# Side-chain changes in a nanobody against a DUF4176 protein

The target was a DUF4176 domain-containing protein from Lachnospiraceae.

Target sequence (possibly a single domain): MNDNYLKLGSVFMQKTPNTMPLMVVGYLPVHPDTEEMYDYLVVLYPQGWISENSLLMIDHEEVGEVLFGGYFDEKTDEVMSKIQALE

Starting nanobody, numbered sequentially along the chain: QVQLVESGGGLVQAGGSLRLSCAASGFTDSIVGVYWYRQAPGKEREWVAAIFLFTDETRYADSVKGRFTISRDNAKNTVYLQMNSLKPEDTAVYYCNVEDTGERYKLTDYWGQGTQVTVSA

The predicted pose of the binder on its target:
């Protein structure tokens, strides 16, 4: 599968199997303390955003098994192009 | 810093039972998953069981399903692994592992030092 970025709402596990699943909720977050930019903003699955501890920033290299690919349509392609231009 | 201490290991005859404990120093609401792994001499560390603390969902490796039960106390200070119908193949050092969200935007892993379980024929 030749993917640039996972779609919003994609659910995946990190490279280590059988651990907490994560869900994509945003792109290109910048860590406020270190100023490092990551590929994804994610939440813990299935609970989602219950507290500020529920949000994580991760890079695409950490993505392991994808459990669900998220919703997509024509608008998704437009947004992905704009996100890639920002990188 | 989270520190983990496993206890409850020992020597037991096949068919016996043991209960392992994992106690966290400063066990907090920021811990989201607790896992047991084991490593036998000359083998790679293998996953055994998980408990996801928000839902209390549990998962088990096929090799232990029906014999081992992971649980936690109501105060969330200690996680247990009840091991029944033990077999010589269960002989290993057992490690507790947690995923923690205490550092903003990061999942951080902490590991215990391990507790030996030896099952004699």
């Amino acid at each position: 599968m030749n993917d640039n970025y996972l779609k919003l709402g994609s659910v995946f596990m990190q490279k280590t199997p059988n651990t907490m699943p994560l869900m994509v909720v945003g792109y290109l977050p910048v860590h406020p303390d270190t100023e490092e930019m990551y590929d994804y903003l994610v939440v813990l699955y299935p609970q989602g955003w219950i507290s500020e501890n529920s949000l994580l920033m991760i890079d695409h290299e950490e993505v392991g098994e994808v459990l669900f690919g998220g919703y997509f349509d024509e608008k998704t392609d437009e947004v992905m192009s704009k996100i890639q231009a920002l990188e | 810093q989270v520190q983990l201490v496993e206890s409850g290991g020992g020597l037991v005859q096949a068919g016996g039972s043991l209960r392992l404990s994992c106690a966290a120093s400063g066990f907090t609401d920021s811990i989201v998953g607790v896992y047991w792994y084991r490593q036998a001499p000359g083998k790679e560390r293998e996953w055994v069981a998980a408990i996801f603390l928000f839902t209390d969902e549990t998962r088990y490796a096929d090799s232990v399903k029906g014999r081992f039960t992971i649980s936690r106390d109501n105060a969330k200070n200690t996680v247990y692994l009840q091991m029944n119908s033990l077999k010589p193949e269960d002989t290993a050092v057992y490690y507790c592992n947690v995923e923690d969200t205490g550092e903003r935007y990061k999942l951080t892993d902490y590991w215990g030092q391990g507790t030996q379980v030896t099952v004699s024929a």

All structures and outcomes here came from prediction, and no binding was measured.

## 1. S30W, Y35T and Y105V

The modeled complex suggested that S30W, Y35T and Y105V greatly loosened binding relative to the starting design, the first baseline. The variant could not be placed confidently on the target.

In the baseline, binder S30 had grazed target N53, while Y35 lay against target T19 and hydrogen-bonded to the M20 backbone. Binder Y105 had covered target H31, P32, L55 and M57, pairing backbone to backbone with M57. Removing the rings plausibly cost much of this surface, but no single change could be blamed, and none was kept.

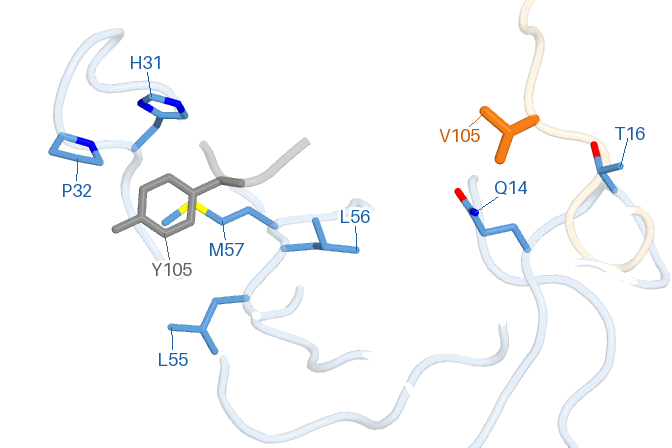
Y105V laid onto the starting pose near target H31, P32, L55 and M57, with the old side chain gray, the new one orange and the target blue. Each close-up shows one of several predicted models, with close polar atoms joined by dashes; the text goes by what most predictions agree on, which may be fewer bonds.

## 2. T101Q

The T101Q change seemed to hurt predicted binding. In CDR3, the threonine had rested against target N53, whereas glutamine hydrogen-bonded to that residue's backbone. A longer, flexible side chain may have paid more in lost freedom and close fit than the bond returned. Threonine stayed.

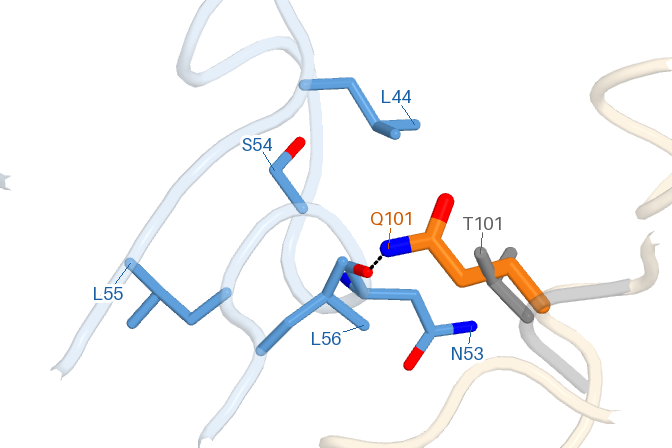
T101Q beside target N53, S54, L55 and L56.

## 3. V32A and F54I

Together, V32A and F54I made the nanobody a worse binder in the model. In CDR1, valine had nestled against target M20 and L44, which alanine hardly reached. In CDR2, phenylalanine had spanned target Q47 and I50, but isoleucine met only Q47. Either loss of nonpolar contact could have explained the result, and both changes were dropped.

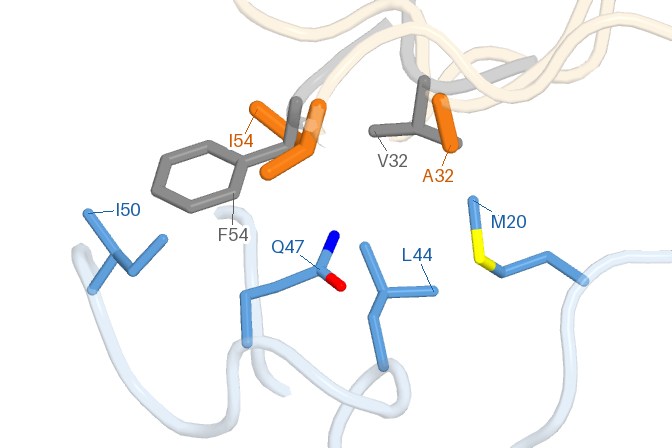
V32A and F54I with target M20, L44, Q47 and I50.

## 4. Y105F

The Y105F variant's predicted affinity probably stayed level with the baseline. Phenylalanine covered the same target residues, H31, P32, L55 and M57, and preserved the backbone bond to M57. The tyrosine hydroxyl therefore appeared dispensable. With nothing gained, the baseline stood.

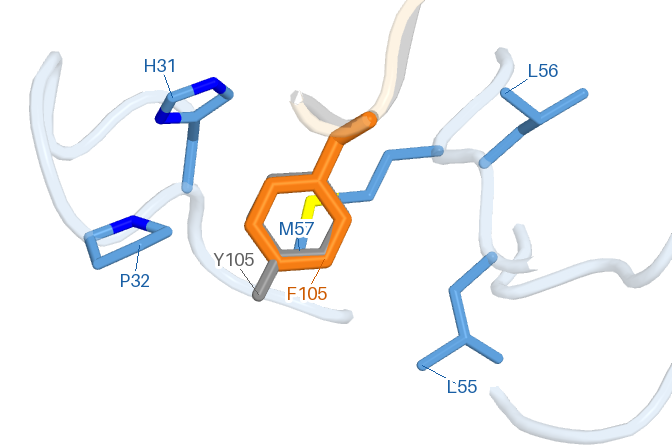
Y105F against target H31, P32, L55 and M57.

## 5. Y105F, K106R and L107F

The modeled complex suggested that Y105F, K106R and L107F tightened binding. Binder K106 had only brushed target L56, but arginine lay against Y38, hydrogen-bonded to the M57 backbone and formed a salt bridge with E62. Binder L107 had met only target L56, while phenylalanine also reached Q14, L22 and L44. Binder T101 gained a bond to the target's N53 backbone.

F105 kept the tyrosine's contacts and had been neutral alone. The gain thus probably came from arginine's versatile charged tip, the larger ring on a leucine-rich patch, or both. All three changes entered the baseline.

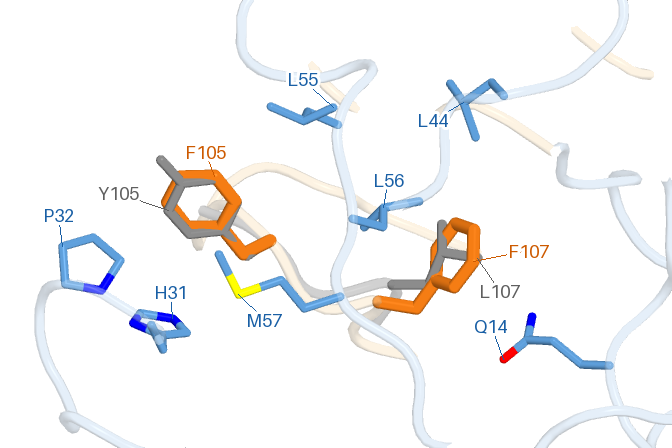
Y105F and L107F among target Q14, H31, P32, L44, L55, L56 and M57.

## 6. Y35W

The Y35W change seemed to hurt predicted binding badly. Tryptophan touched target N18 and bonded to its backbone, giving up tyrosine's contact with T19 and bond to the M20 backbone. Binder E99 also lost a hydrogen bond to target Q14. Tyrosine's shape and hydroxyl position apparently suited this loop in a way the bulkier indole could not copy, and Y35 was retained.

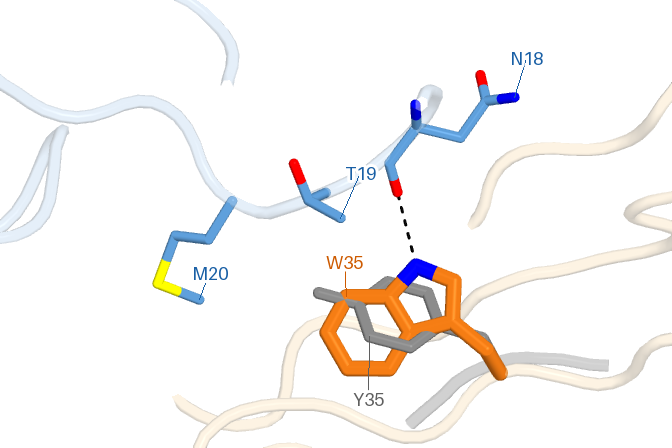
Y35W beside target N18, T19 and M20.

## 7. S30T and F105W

With S30T and F105W, the nanobody was predicted to bind better. Threonine's extra methyl group accompanied firmer contact with target N53, which serine had only skimmed. Tryptophan kept the contacts with target H31, P32, L55 and M57, perhaps covering them more fully. The backbone of binder T101 gained a bond to target N53, and T101 also reached L56.

Binder V32 lost contact with target L44, and R104 lost its salt bridge to target D33. Both changes were carried forward, though their contributions could not be separated.

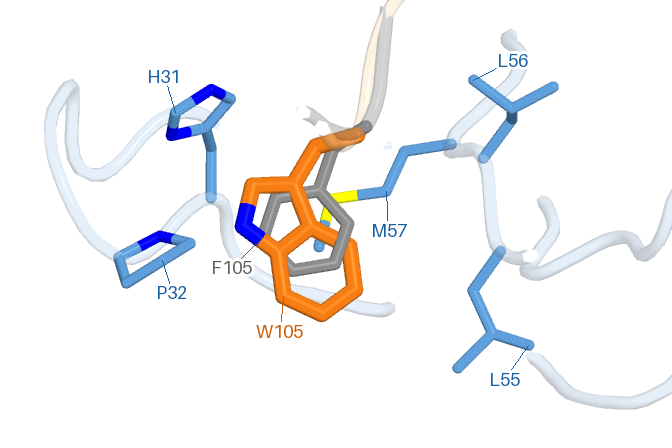
F105W against target H31, P32, L55 and M57.

## 8. A50S

The A50S variant's predicted affinity probably rose above the baseline. In CDR2, alanine had scarcely met target N18, while serine hydrogen-bonded to its backbone. Binder F52 now reached target P21, E99 bonded to the M20 backbone, and F107 touched M20. A small hydroxyl seemed to seat this target loop more closely, with benefits beyond its own bond. S50 joined the baseline.

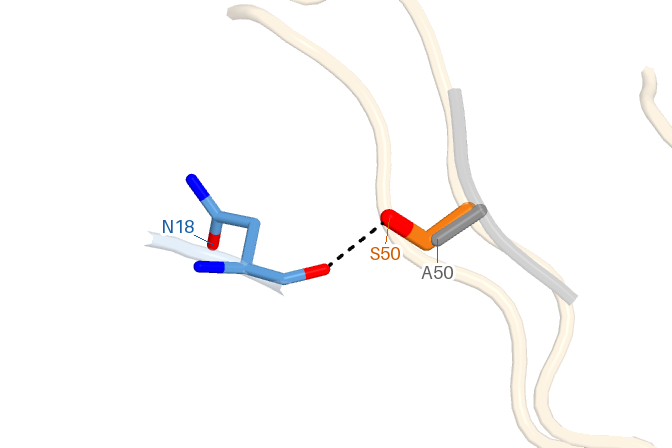
A50S next to target N18.

## 9. V32W

The modeled complex suggested that V32W loosened binding. Tryptophan exchanged valine's contact with target M20 for L44 and I50. The contacts that binder F52, E99 and F107 had just gained with target M20 and P21 disappeared. The large ring may have pushed that loop out of position, and valine was kept.

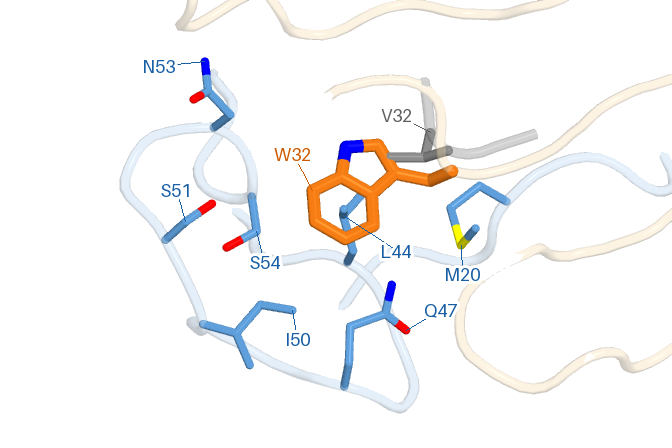
V32W among target M20, L44, Q47 and I50.

## 10. F54W and F107W

The paired F54W and F107W changes seemed to hurt predicted binding severely. Binder W54 met target Q47 and I50, just as phenylalanine had. Binder W107 bonded to target Q14 and reached I58, keeping L22 and L56 but losing M20 and L44. Binder V32 and E99 also lost their hold on target M20, and F52 left P21. Crowding at 107 was a plausible cause, although W54 could not be cleared. Neither was adopted.

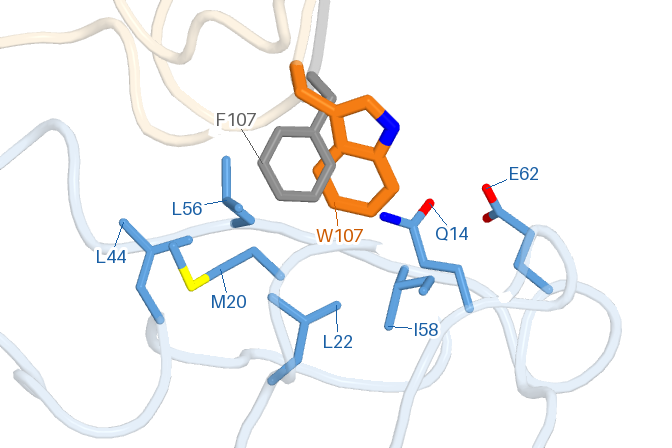
F107W among target Q14, M20, L22, L44, L56 and I58.

## 11. F52L

F52L made the nanobody bind worse in the model. This CDR2 phenylalanine had stretched across target T19, M20 and P21, and leucine no longer reached T19. A flat ring probably covered the loop better than a smaller, branched side chain, so F52 remained.

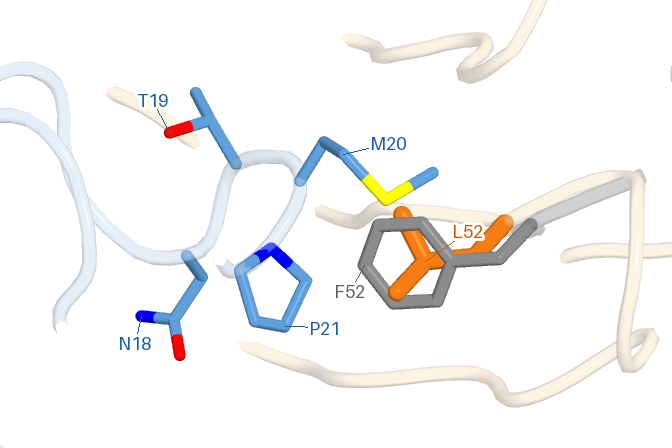
F52L beside target T19, M20 and P21.

## 12. Y35H and W105V

With Y35H and W105V, predicted affinity probably sank far below the baseline, and the model settled on no reliable arrangement of the complex. Histidine was presumably too short to reproduce tyrosine's bond to the target's M20 backbone, and valine too small to cover target H31, P32, L55 and M57. As in step 1, binder positions 35 and 105 changed together, leaving their shares of the loss unknown. The baseline was unchanged.

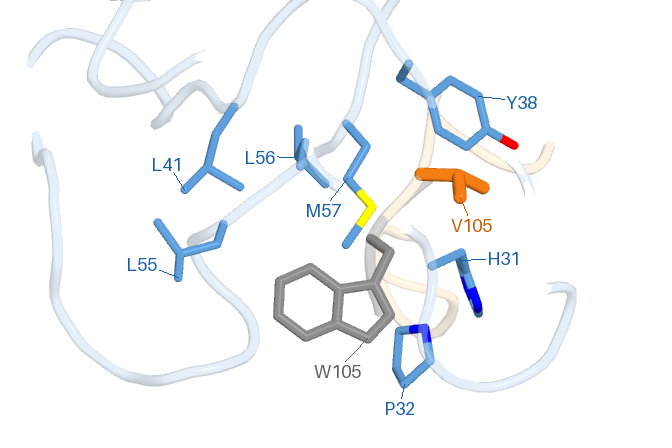
W105V near target H31, P32, L55 and M57.

## 13. F52I and R106L

The modeled complex suggested that F52I and R106L loosened binding sharply. Binder I52 held only target M20, losing T19 and P21. Binder L106 touched target H31, Y38 and M57, but could supply neither arginine's bond to the M57 backbone nor its salt bridge to E62. Both losses probably mattered, and both changes were discarded.

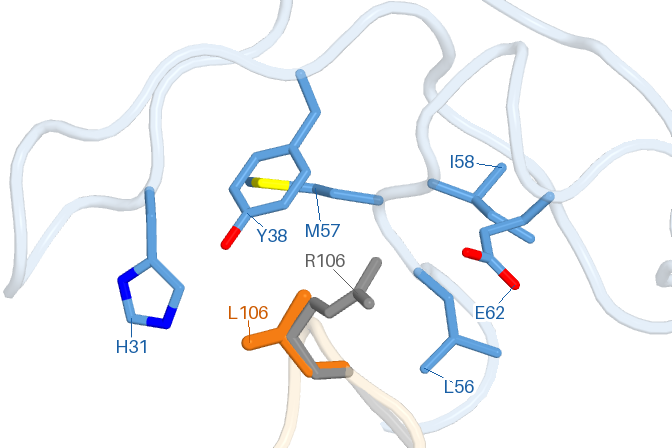
R106L with target H31, Y38, M57 and E62.

## 14. F52Y, R104S and W105Y

The combination of F52Y, R104S and W105Y seemed to hurt predicted binding greatly. Binder Y52 bonded to the target's N18 backbone but lost P21. Binder R104 had lain against target E52 in a salt bridge, whereas S104 bonded through its own backbone to target H31. Binder Y105 kept tryptophan's partners, and E99 gained contact with target T19.

The lost charge pair, the smaller ring at 105 and the shifted contacts at binder 52 were all possible causes. None of the changes was kept.

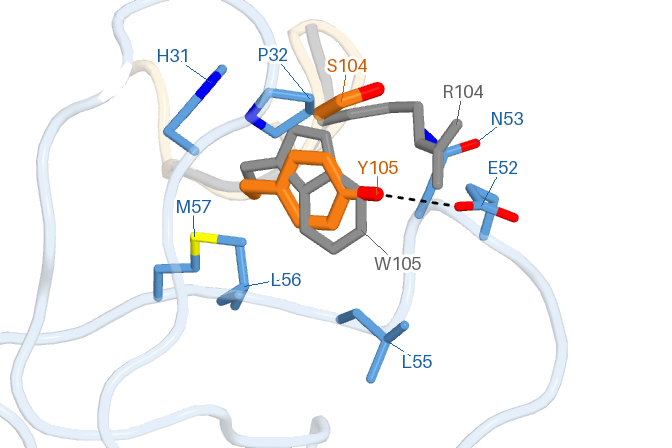
W105Y and R104S near target H31, P32, E52, L55 and M57.

## 15. T101K

With T101K, the nanobody was predicted to bind much worse. Lysine bonded to the backbone of target N53 and L55 and touched N53 and L56, but the bond from the binder's own backbone to N53 vanished. Binder R106 lost target Y38 and its bond to M57, and E99 lost its bond to M20. As with glutamine, a long side chain seemed a poor fit here, this time disturbing other CDR3 contacts. Threonine was retained.

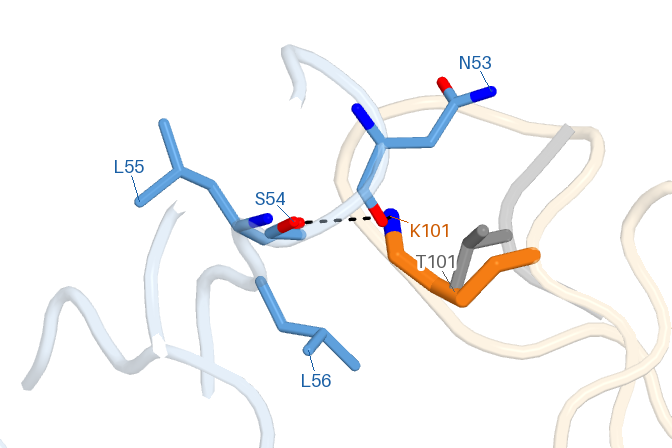
T101K beside target N53, S54, L55 and L56.

## 16. V32L, T55M and W105F

The predicted affinity of the V32L, T55M and W105F variant probably fell well below the baseline. Binder L32 met target L44 instead of M20, and M55 only grazed target P46, where threonine had fitted closely. Binder F105 kept tryptophan's partners, while R104 gained a backbone bond to target H31 and a salt bridge to D33.

However, binder Y35 and E99 lost their bonds to the target's M20 backbone, and F52 left P21. This resembled V32W and suggested crowding at binder 32, without isolating it. The baseline stood.

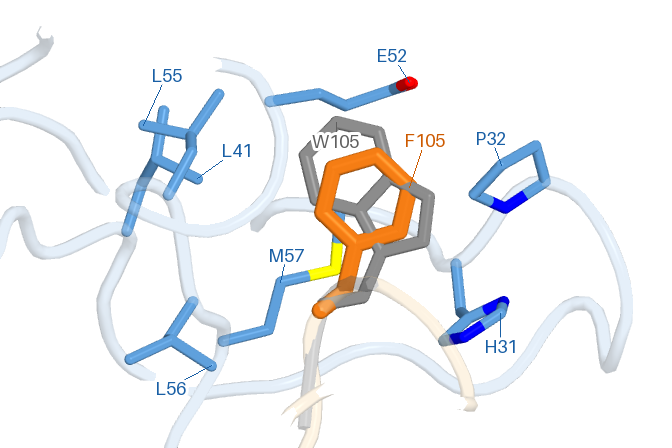
W105F against target H31, P32, L55 and M57.

## 17. R106A

The modeled complex suggested that R106A loosened binding. Alanine merely brushed target L56, giving up the contact with Y38, the bond to the M57 backbone and the salt bridge to E62. This single change supported a real contribution from arginine's reach and polar tip, and R106 stayed.

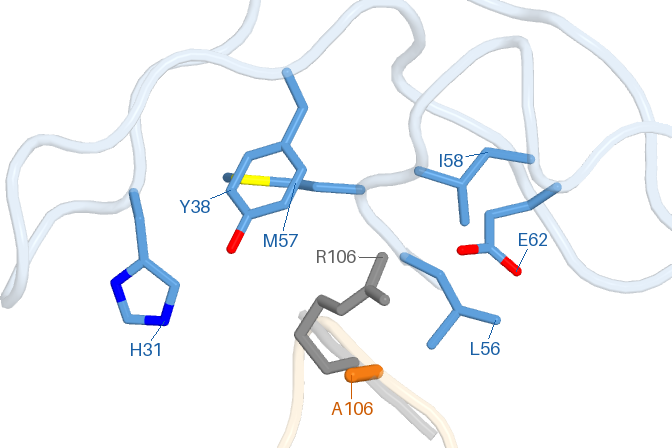
R106A near target Y38, L56, M57 and E62.

## 18. F54Q

The F54Q change seemed to hurt predicted binding. Glutamine touched target Q47 and hydrogen-bonded to it, but lost I50. Binder V32 regained target L44, while T101 lost its bond to the N53 backbone. A polar bond apparently could not replace the ring's nonpolar contact, and phenylalanine was kept.

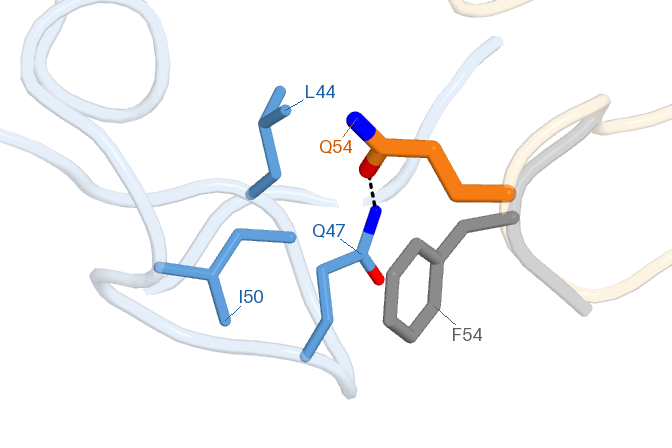
F54Q with target L44, Q47 and I50.

## The best design and what the predictions favored

The best design was the baseline from step 8, carrying S30T, A50S, Y105W, K106R and L107F. It was predicted to bind far better than the starting nanobody, with a confidently modeled interface.

Final sequence: QVQLVESGGGLVQAGGSLRLSCAASGFTDTIVGVYWYRQAPGKEREWVASIFLFTDETRYADSVKGRFTISRDNAKNTVYLQMNSLKPEDTAVYYCNVEDTGERWRFTDYWGQGTQVTVSA

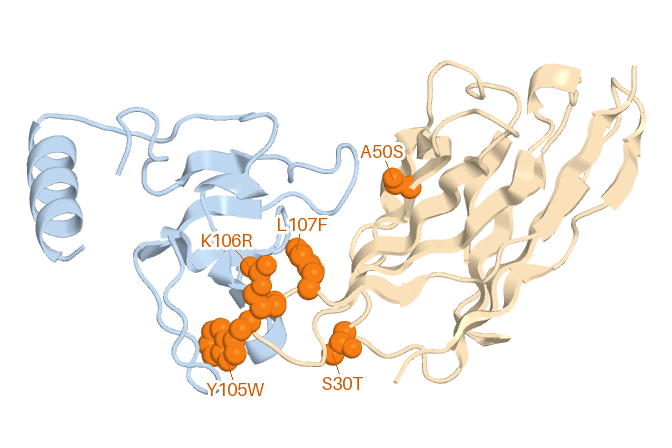
The whole final complex, with the target pale blue, the binder pale orange and the side chains that differ from the start as orange spheres.

In CDR3, the predictions favored an aromatic ring at 105 over target H31, P32, L55 and M57, with tryptophan in the best design. They favored arginine at 106, reaching target Y38, M57 and E62, and phenylalanine at 107 on the patch around target L22, L44 and L56. Compact threonine suited binder 101 beside target N53. Binder T30 and the salt bridge from R104 to target E52 were also present, though neither was tested alone.

The target loop from N18 to P21 called for a precise fit. The favored binder offered Y35, S50 and E99 as hydrogen-bond partners for its backbone, with V32 and F52 supplying nonpolar contact. Nearby, binder F54 covered target Q47 and I50.

The predictions argued against resizing binder 32, lengthening 101, replacing Y35, or giving up the rings at 52 and 54 or the arginine at 106. Variants with valine at 105 or tryptophan at 107 also fared badly, though always alongside other changes. Above all, the models disfavored gaining a new hydrogen bond at the expense of existing contacts, especially those around target M20.